Substitutions in a minibinder against a MarR family regulator

The target was a MarR family transcriptional regulator from Propionibacteriales.

Target sequence: MSIEQQRVWRAWLLGSAHIASRLSQDLRRHGLELCEYEILASLSEADDYAVRMSVLATEVHQSRSRLTHTVKRLEARGLVTREPDVRDRRGVVARLSPAGIDLLRQAAPDHLRTVRHIFVDPVDPEDFAAMGRAMRAVLSVPD

Starting binder: AEPLIRALLRDGELESAIFFIDRYLERFARESADPGAAARAFVRIADEFPRVIRADQEGVLEEFRERLAELRDSGIFDPEALREVLREQ

Folding the sequences together gives this model.
């Protein structure tokens, strides 16, 4: 890497950690960790509020075992349910509960205002668009 | 997805409602073998959801319609499928 590339890389690492830390801090006012919010939001985007655990793990970029641990905590709080997949006896489906929907209704506006404040507002529009192109290129790298 | 979006609109939380509409439609566009599925969901949203906005929330209805037009033109939909769905209106 060039000197410039190394500086961009370190700025990305520090900036990403700063954003995650601030989002996590604000979500705790709603009794949520950032990873929990992301699971609830991902489920809410599905037509039936239900997603297979294997698919959900991909969508939130977590291992199946890590996702299972977090979903189990959300289920214990009544925010999510788990049920057998009727089409695959080894499959499990996670579903957003009415209580989970209500929590998202309350948390999402505050969360998205924080995202705008810390991630959108401080960045020039041209740099923001370029960052979107850069991240799409990163996401195209196969696992 | 629709109950959360309706609740957010009823609360006057326009930015959050648009965020979840965009994500919901993107999911249709990504996951459906039917190229018209996202466009039909959009038309249903555009027809039904304005009615949820409270009359005492001045300017929200007009802004919501502007944001829906931006979503329509955002490139998320297959253009031919969108034209076919709109023509059936």
């Amino acid at each position: 890497m060039s000197i410039e590339q190394q500086r961009v890389w370190r700025a990305w690492l520090l900036g990403s950690a700063h954003i995650a830390s601030r989002l996590s801090q604000d979500l705790r006012r709603h009794g949520l960790e950032l990873c929990e919010y992301e699971i609830l939001a991902s489920l809410s985007e599905a037509d039936d509020y239900a997603v297979r655990m294997s698919v959900l793990a991909t969508e939130v970029h977590q291992s199946r075992s890590r996702l299972t641990h977090t979903v189990k905590r959300l289920e214990a709080r009544g925010l999510v349910t788990r049920e057998p997949d009727v089409r695959d006896r080894r499959g499990v489906v996670a579903r957003l509960s009415p209580a989970g929907i209500d929590l998202l209704r309350q948390a999402a506006p505050d969360h998205l205002r924080t995202v705008r404040h810390i991630f959108v507002d401080p960045v020039d529009p041209e740099d923001f668009a370029a960052m979107g192109r850069a991240m799409r290129a990163v996401l195209s790298v196969p696992d | 997805a629709e109950p959360l979006i309706r609740a957010l609109l009823r609360d006057g939380e326009l930015e959050s409602a648009i965020f979840f509409i965009d994500r919901y439609l993107e999911r249709f566009a990504r996951e459906s073998a039917d190229p018209g599925a996202a466009a039909r969901a959009f038309v249903r949203i555009a027809d039904e959801f304005p009615r949820v906005i409270r009359a005492d929330q001045e300017g929200v209805l007009e802004e919501f319609r502007e944001r829906l037009a931006e979503l329509r033109d955002s490139g998320i939909f297959d253009p031919e499928a969108l034209r076919e769905v709109l023509r059936e209106q």

All structures and binding outcomes here came from computed predictions, not measurements.

1. Changing binder phenylalanine 19 to tyrosine improved predicted binding. Both rings lay against target Leu112 from helix 2, and binder Tyr24 gained packing against target Asp47. The added hydroxyl may have suited a partly exposed position, though the contacts gave no clear reason. This variant became the current lead.

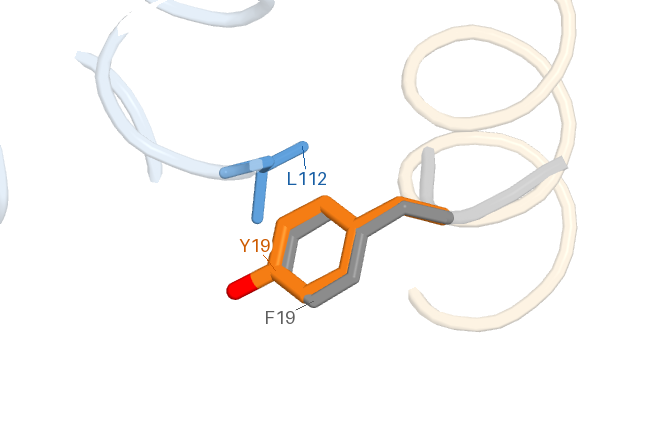
Phenylalanine 19 to tyrosine beside target Leu112, with the old side chain gray, the new one orange and target residues blue. Here and below, any dashes link polar atoms that lie close in one sampled model; the text follows the consensus of the predictions, so the two can differ.

2. Tyrosine 24 to phenylalanine, in binder helix 2, left predicted binding essentially unchanged. The ring still touched target Asp47 but could no longer hydrogen bond to it, suggesting that this bond contributed little. The current lead kept tyrosine.

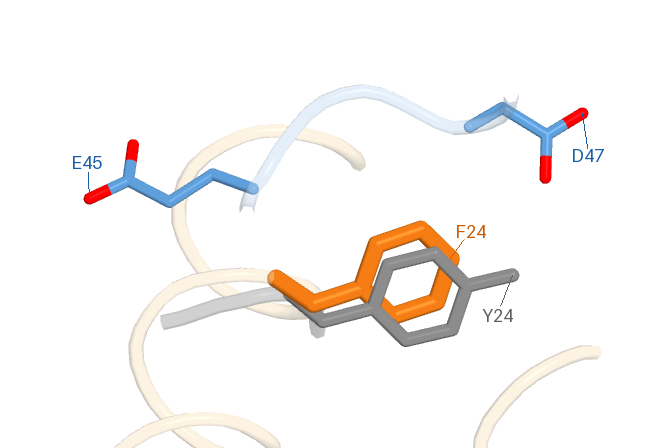
Tyrosine 24 to phenylalanine, with target Glu45 and Asp47.

3. Glutamate 13 to tyrosine together with arginine 23 to lysine ranked lower. Binder Glu13, in a loop, had touched target Pro109 and formed a salt bridge with Arg113, while binder Arg23 in helix 2 had paired with target Glu45. The binder now sat differently, with its Tyr13 against target Ala17, His18 and Ser21 and its Lys23 hydrogen bonded to the backbone of target His61. Neither substitution could be blamed alone.

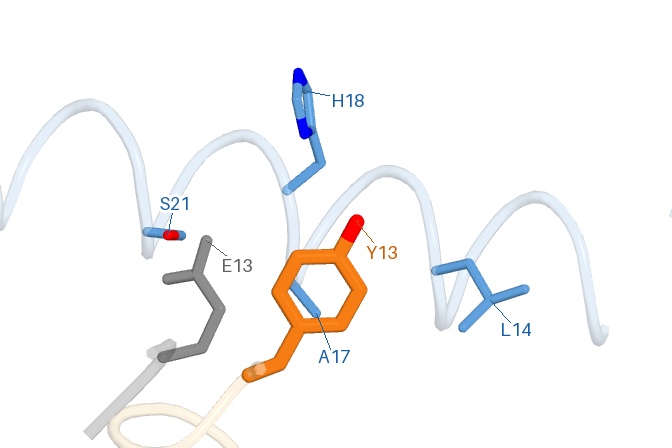
Glutamate 13 to tyrosine near target Ala17, His18 and Ser21, with the old binder laid onto the new pose.

4. Predicted affinity was far lower with alanine 1 to tryptophan. The backbone of this first binder residue had hydrogen bonded to target Tyr49 and to the backbone of target Ala46. The variant could not be placed reliably, so crowding by the large indole was only a possible explanation.

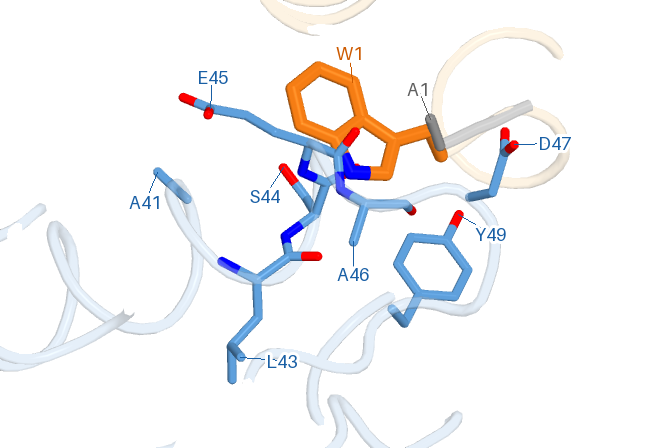
Alanine 1 to tryptophan, laid onto the earlier pose near target Ser44, Glu45, Ala46 and Tyr49.

5. Pairing alanine 1 to arginine with serine 16 to tyrosine greatly reduced predicted binding. Binder Ala1 had sat by target Ala46 and Tyr49, and binder Ser16, in helix 2, against target Pro109. Both small residues became bulky ones, perhaps too bulky for these sites, but no dependable arrangement emerged to show which mattered.

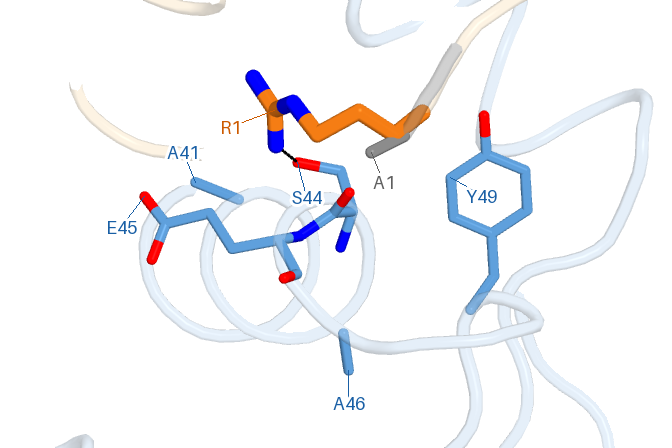
Alanine 1 to arginine, with target Ala41, Ser44, Glu45, Ala46 and Tyr49.

6. The combination of proline 3 to methionine and aspartate 11 to glutamate ranked far lower. In binder helix 1, Pro3 had rested on target Tyr49 and Asp11 had formed a salt bridge with target Arg105. The pair traded a rigid ring for a flexible chain and lengthened the acid, but the modelled complex was too uncertain to reveal new contacts.

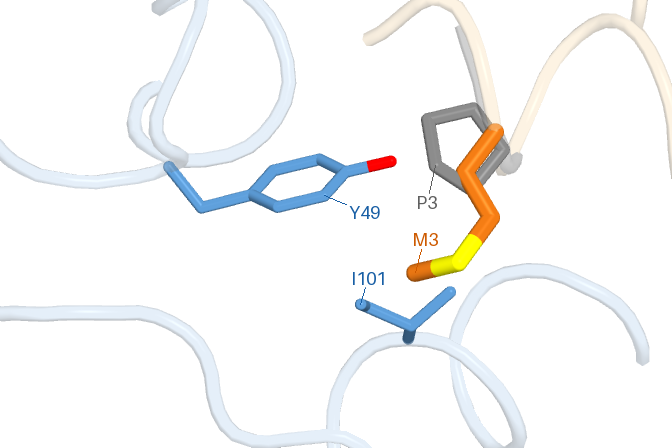
Proline 3 to methionine, laid onto the earlier pose beside target Tyr49 and Ile101.

7. With proline 3 to methionine and aspartate 11 to methionine, predicted affinity was again far below the current lead's. This pair removed both the proline facing target Tyr49 and the charge facing target Arg105, and its placement was unreliable. The shared Met3 was a suspect, although it was never tested alone.

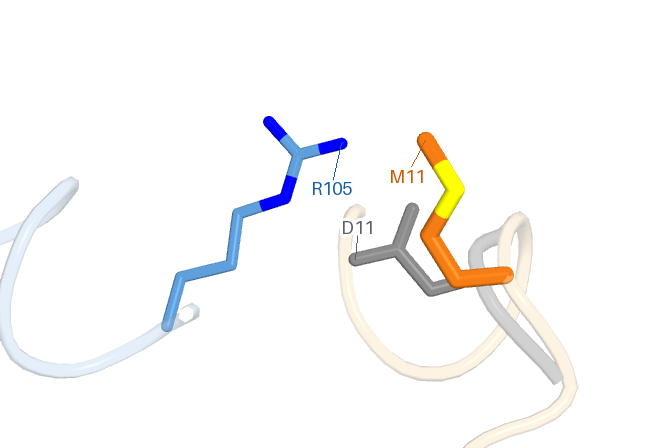
Aspartate 11 to methionine, laid onto the earlier pose beside target Arg105.

8. Arginine 23 to lysine on its own reduced predicted binding. Lysine kept the packing and salt bridge with target Glu45, but binder Phe20 lost contact with target Ala41, and binder Arg27 lost its salt bridge to target Glu45. Arginine's longer reach and broad charged group may have held this region in a better geometry. Charge alone appeared insufficient.

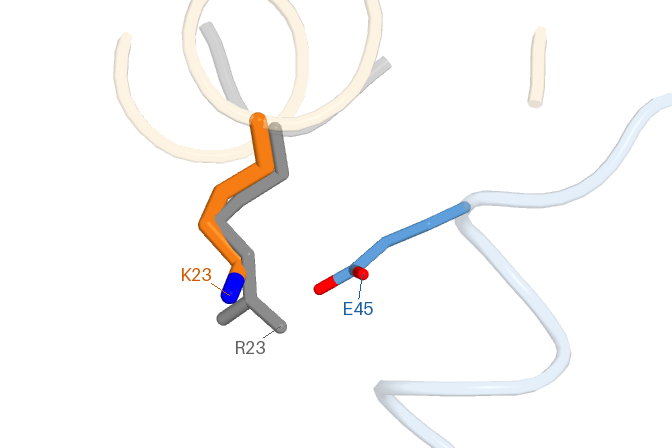
Arginine 23 to lysine beside target Glu45.

9. A variant carrying alanine 1 to arginine and serine 16 to leucine ranked far lower. Without a trustworthy pose, the fate of the old contacts with target Ala46, Tyr49 and Pro109 was unknown. As in trial 5, the cause could have been the terminal arginine, added bulk at binder position 16, or both.

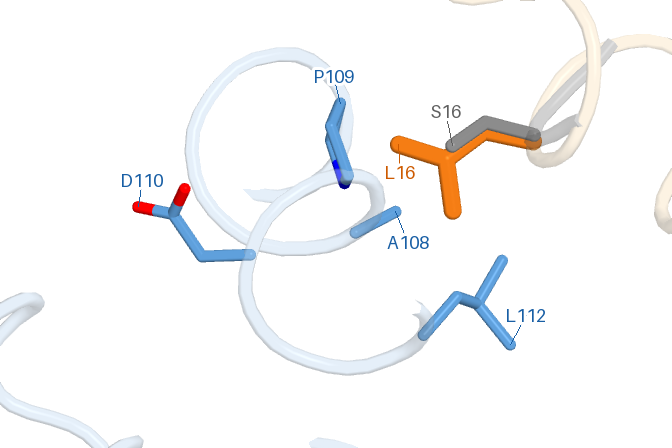
Serine 16 to leucine, laid onto the earlier pose near target Ala108, Pro109, Asp110 and Leu112.

10. Arginine 23 to isoleucine lowered predicted affinity. Isoleucine still touched target Glu45 but had no charge to pair with it. Binder Arg27 gained a hydrogen bond to that glutamate's backbone, while binder Ala1 lost its bond to target Ala46 and binder Phe20 came away from target Ala41 and Leu104. Taken with the lysine result, this suggested that both the charge and the shape of arginine mattered.

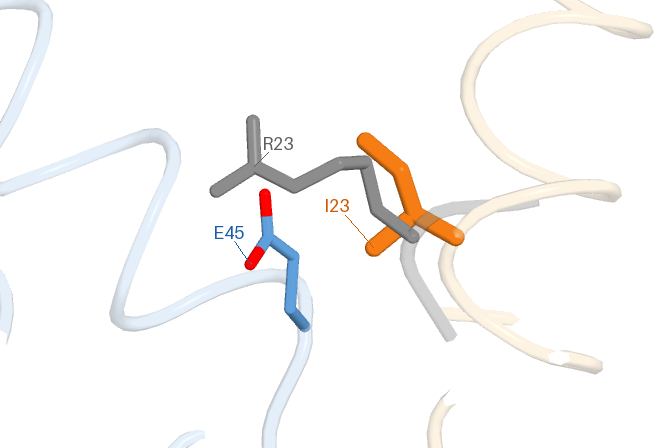
Arginine 23 to isoleucine beside target Glu45.

11. Predicted binding was reduced by alanine 7 to tryptophan in binder helix 1. Alanine had touched only target Arg105, whereas tryptophan also reached Ile101 and Asp102. However, binder Ala1 lost its backbone bond to target Ala46, and binder Phe20 lost contact with target Leu104. The larger ring may have gained local contact at the expense of the overall fit.

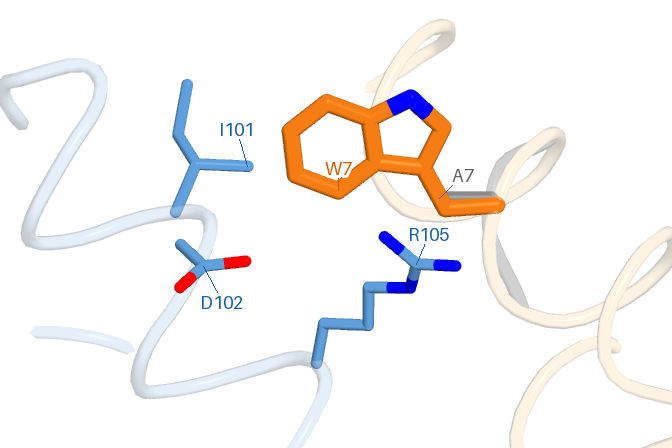
Alanine 7 to tryptophan, with target Ile101, Asp102 and Arg105.

12. Aspartate 11 to glutamate alone ranked lower. Glutamate preserved the salt bridge to target Arg105 and added packing against it, so the contacts did not explain the result. A longer, more flexible acid may have cost more to hold in place. The drop was smaller than in trial 6, implying that binder Met3 had added to the loss there.

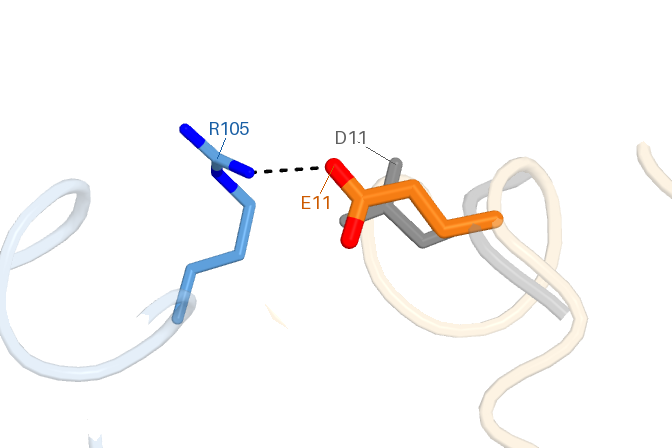
Aspartate 11 to glutamate beside target Arg105.

13. Combining glutamate 13 to aspartate with tyrosine 19 to threonine sharply reduced predicted binding. Binder Glu13 had reached target Pro109 and Arg113, and binder Tyr19 had covered target Leu112. The shorter replacements might have fallen short of these partners, but the uncertain structure could not confirm this, and their effects were not separated.

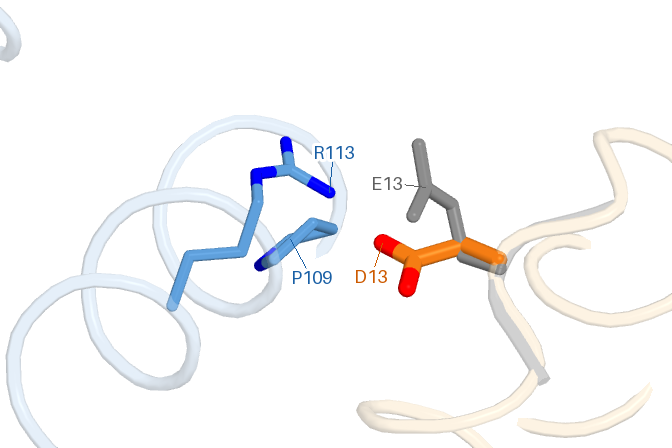
Glutamate 13 to aspartate, laid onto the earlier pose near target Pro109 and Arg113.

14. Phenylalanine 49 to methionine, in binder helix 3, gave lower predicted affinity. Neither residue consistently touched the target. Even so, binder Arg23 gained a salt bridge to target Glu38 and binder Arg27 lost one to target Glu45. Altered packing within the binder may have shifted the helix carrying these arginines.

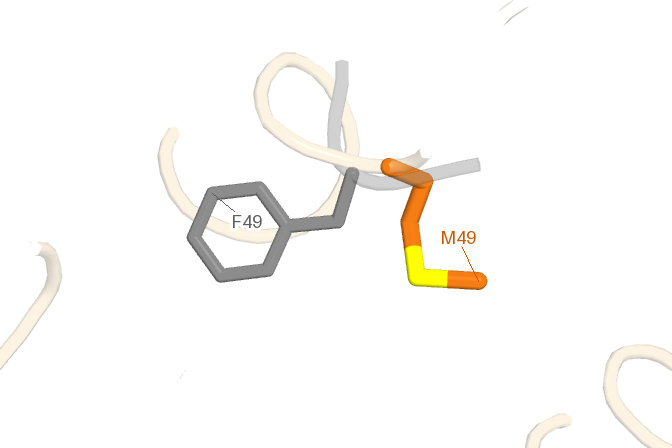
Binder phenylalanine 49 to methionine, with no target residue close enough to draw.

15. Predicted binding was about the same after phenylalanine 20 to threonine in binder helix 2. The ring had lain against target Ala41, Leu104 and Ala108, while threonine made no lasting contact. Binder Tyr24 gained contact with target Ala46, but binder Leu8 left target Arg105 and binder Arg27 lost its salt bridge to target Glu45. The contacts did not explain this tolerance, which cautioned against blaming earlier drops on lost Phe20 packing. The current lead kept phenylalanine.

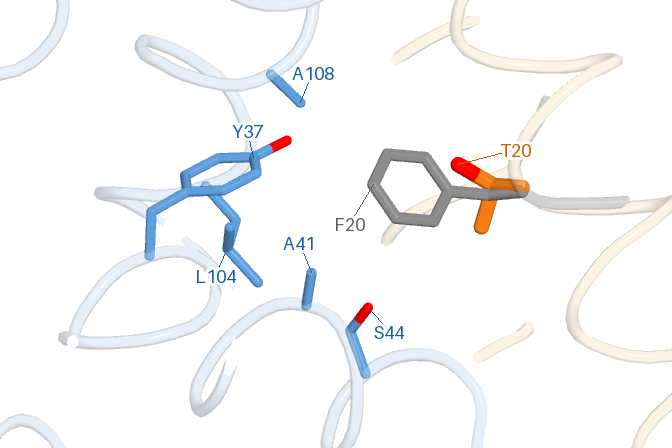
Phenylalanine 20 to threonine, with target Tyr37, Ala41, Ser44, Leu104 and Ala108.

16. The alanine 1 to isoleucine variant ranked lower. Its terminal backbone still bonded to target Tyr49 but switched from target Ala46 to Ser44, and the residue now leaned on target Ser44 and Glu45. Binder Leu4 and Tyr24 lost their hydrogen bonds to target Tyr49 and Asp47, respectively, and binder Phe20 left target Ala41. Together with the tryptophan and arginine variants, this pointed to limited room at the terminus.

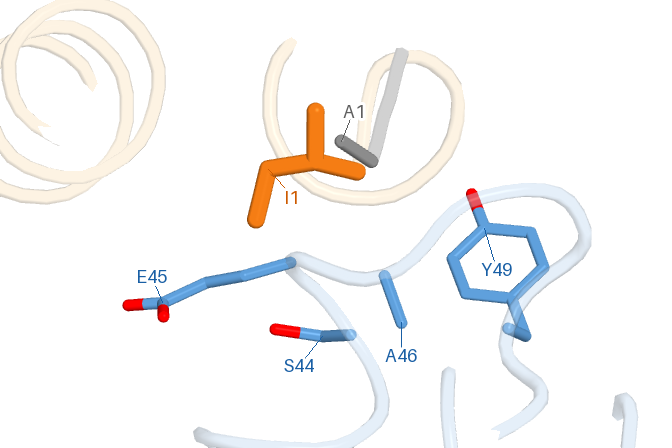
Alanine 1 to isoleucine, with target Ser44, Glu45, Ala46 and Tyr49.

17. Serine 16 to alanine together with arginine 54 to proline improved predicted binding, and both entered the current lead. Binder Ala16 touched target Pro109 as serine had, while binder loop position 54 had no persistent target contact before or after. Alanine favors helices and may have suited the nonpolar target ring, and proline may have stiffened the loop. Neither could take sole credit.

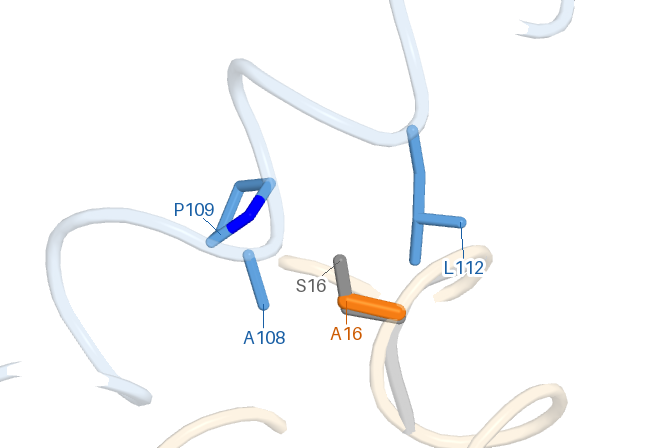
Serine 16 to alanine, with target Ala108, Pro109 and Leu112.

18. Predicted affinity was higher with phenylalanine 28 to lysine in binder helix 2. Phenylalanine had only grazed target Asp47, whereas lysine formed a salt bridge with it. The gain plausibly came from replacing an underused hydrophobic ring with a charge complementary to this acidic loop. Lys28 joined the current lead.

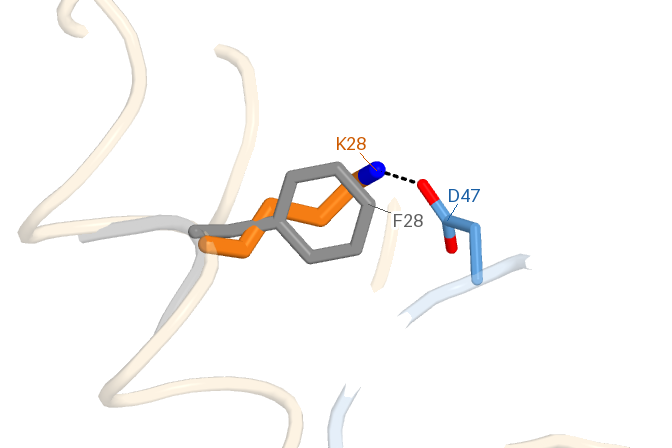
Phenylalanine 28 to lysine beside target Asp47.

19. Valine 60 to phenylalanine, in binder helix 4, made no appreciable difference to predicted binding. Neither side chain held contact with the target. A salt bridge appeared between binder Arg30 and target Glu45 without evident benefit, and the substitution was not carried forward.

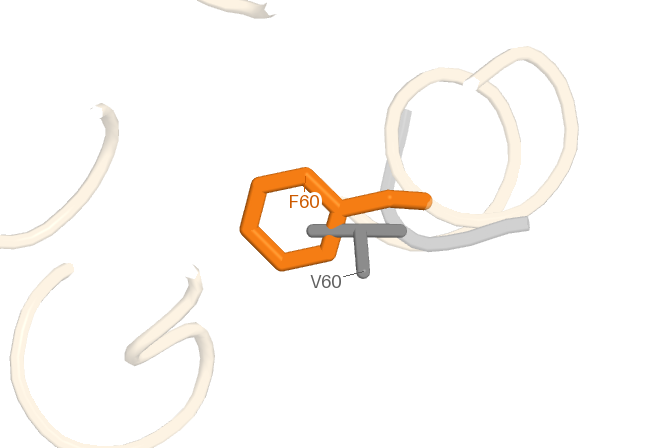
Valine 60 to phenylalanine, with no target residue close enough to draw.

The best design was that of trial 18, which ranked far higher than the start and had a confidently predicted interface. It carried phenylalanine 19 to tyrosine, serine 16 to alanine, arginine 54 to proline and phenylalanine 28 to lysine.

Final binder: AEPLIRALLRDGELEAAIYFIDRYLERKARESADPGAAARAFVRIADEFPRVIPADQEGVLEEFRERLAELRDSGIFDPEALREVLREQ

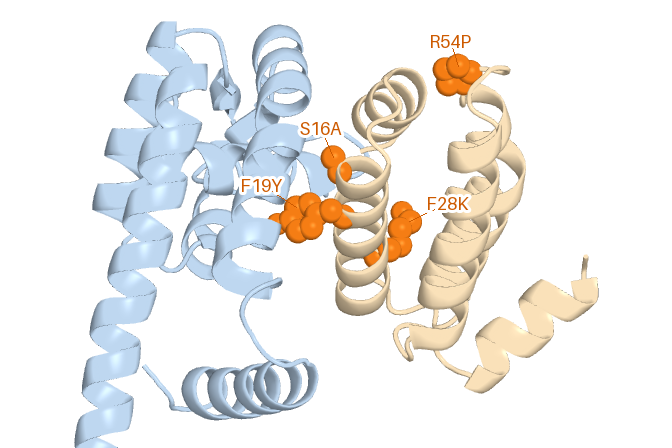
The final complex, with the target pale blue, the binder pale orange and side chains that differ from the start as orange spheres.

The predictions favored a binder whose first two helices matched two oppositely charged parts of the target. Binder Asp11, Glu13 and Glu15 paired with target Arg105, Arg113 and Arg116, respectively, while binder Arg23, Arg27, Lys28 and Arg30 faced the acidic patch of target Glu38, Glu45, Asp47 and Glu59. Shape counted alongside charge: aspartate ranked above glutamate at binder position 11, and arginine above lysine or isoleucine at 23.

For nonpolar contact, the favored design placed binder Pro3 on target Tyr49, binder Leu4 and Leu8 along the target helix from Ile101 to Pro109, and binder Tyr19 on target Leu112. The predictions preferred small residues at binder positions 1 and 7, and probably at 16, which changed only in pairs. The binder's Phe20 ring and Tyr24 hydroxyl each appeared dispensable. The changes to avoid were adding bulk at the small positions, swapping salt bridge partners on charge alone, and disturbing binder Phe49, which seemed to matter without steadily touching the target.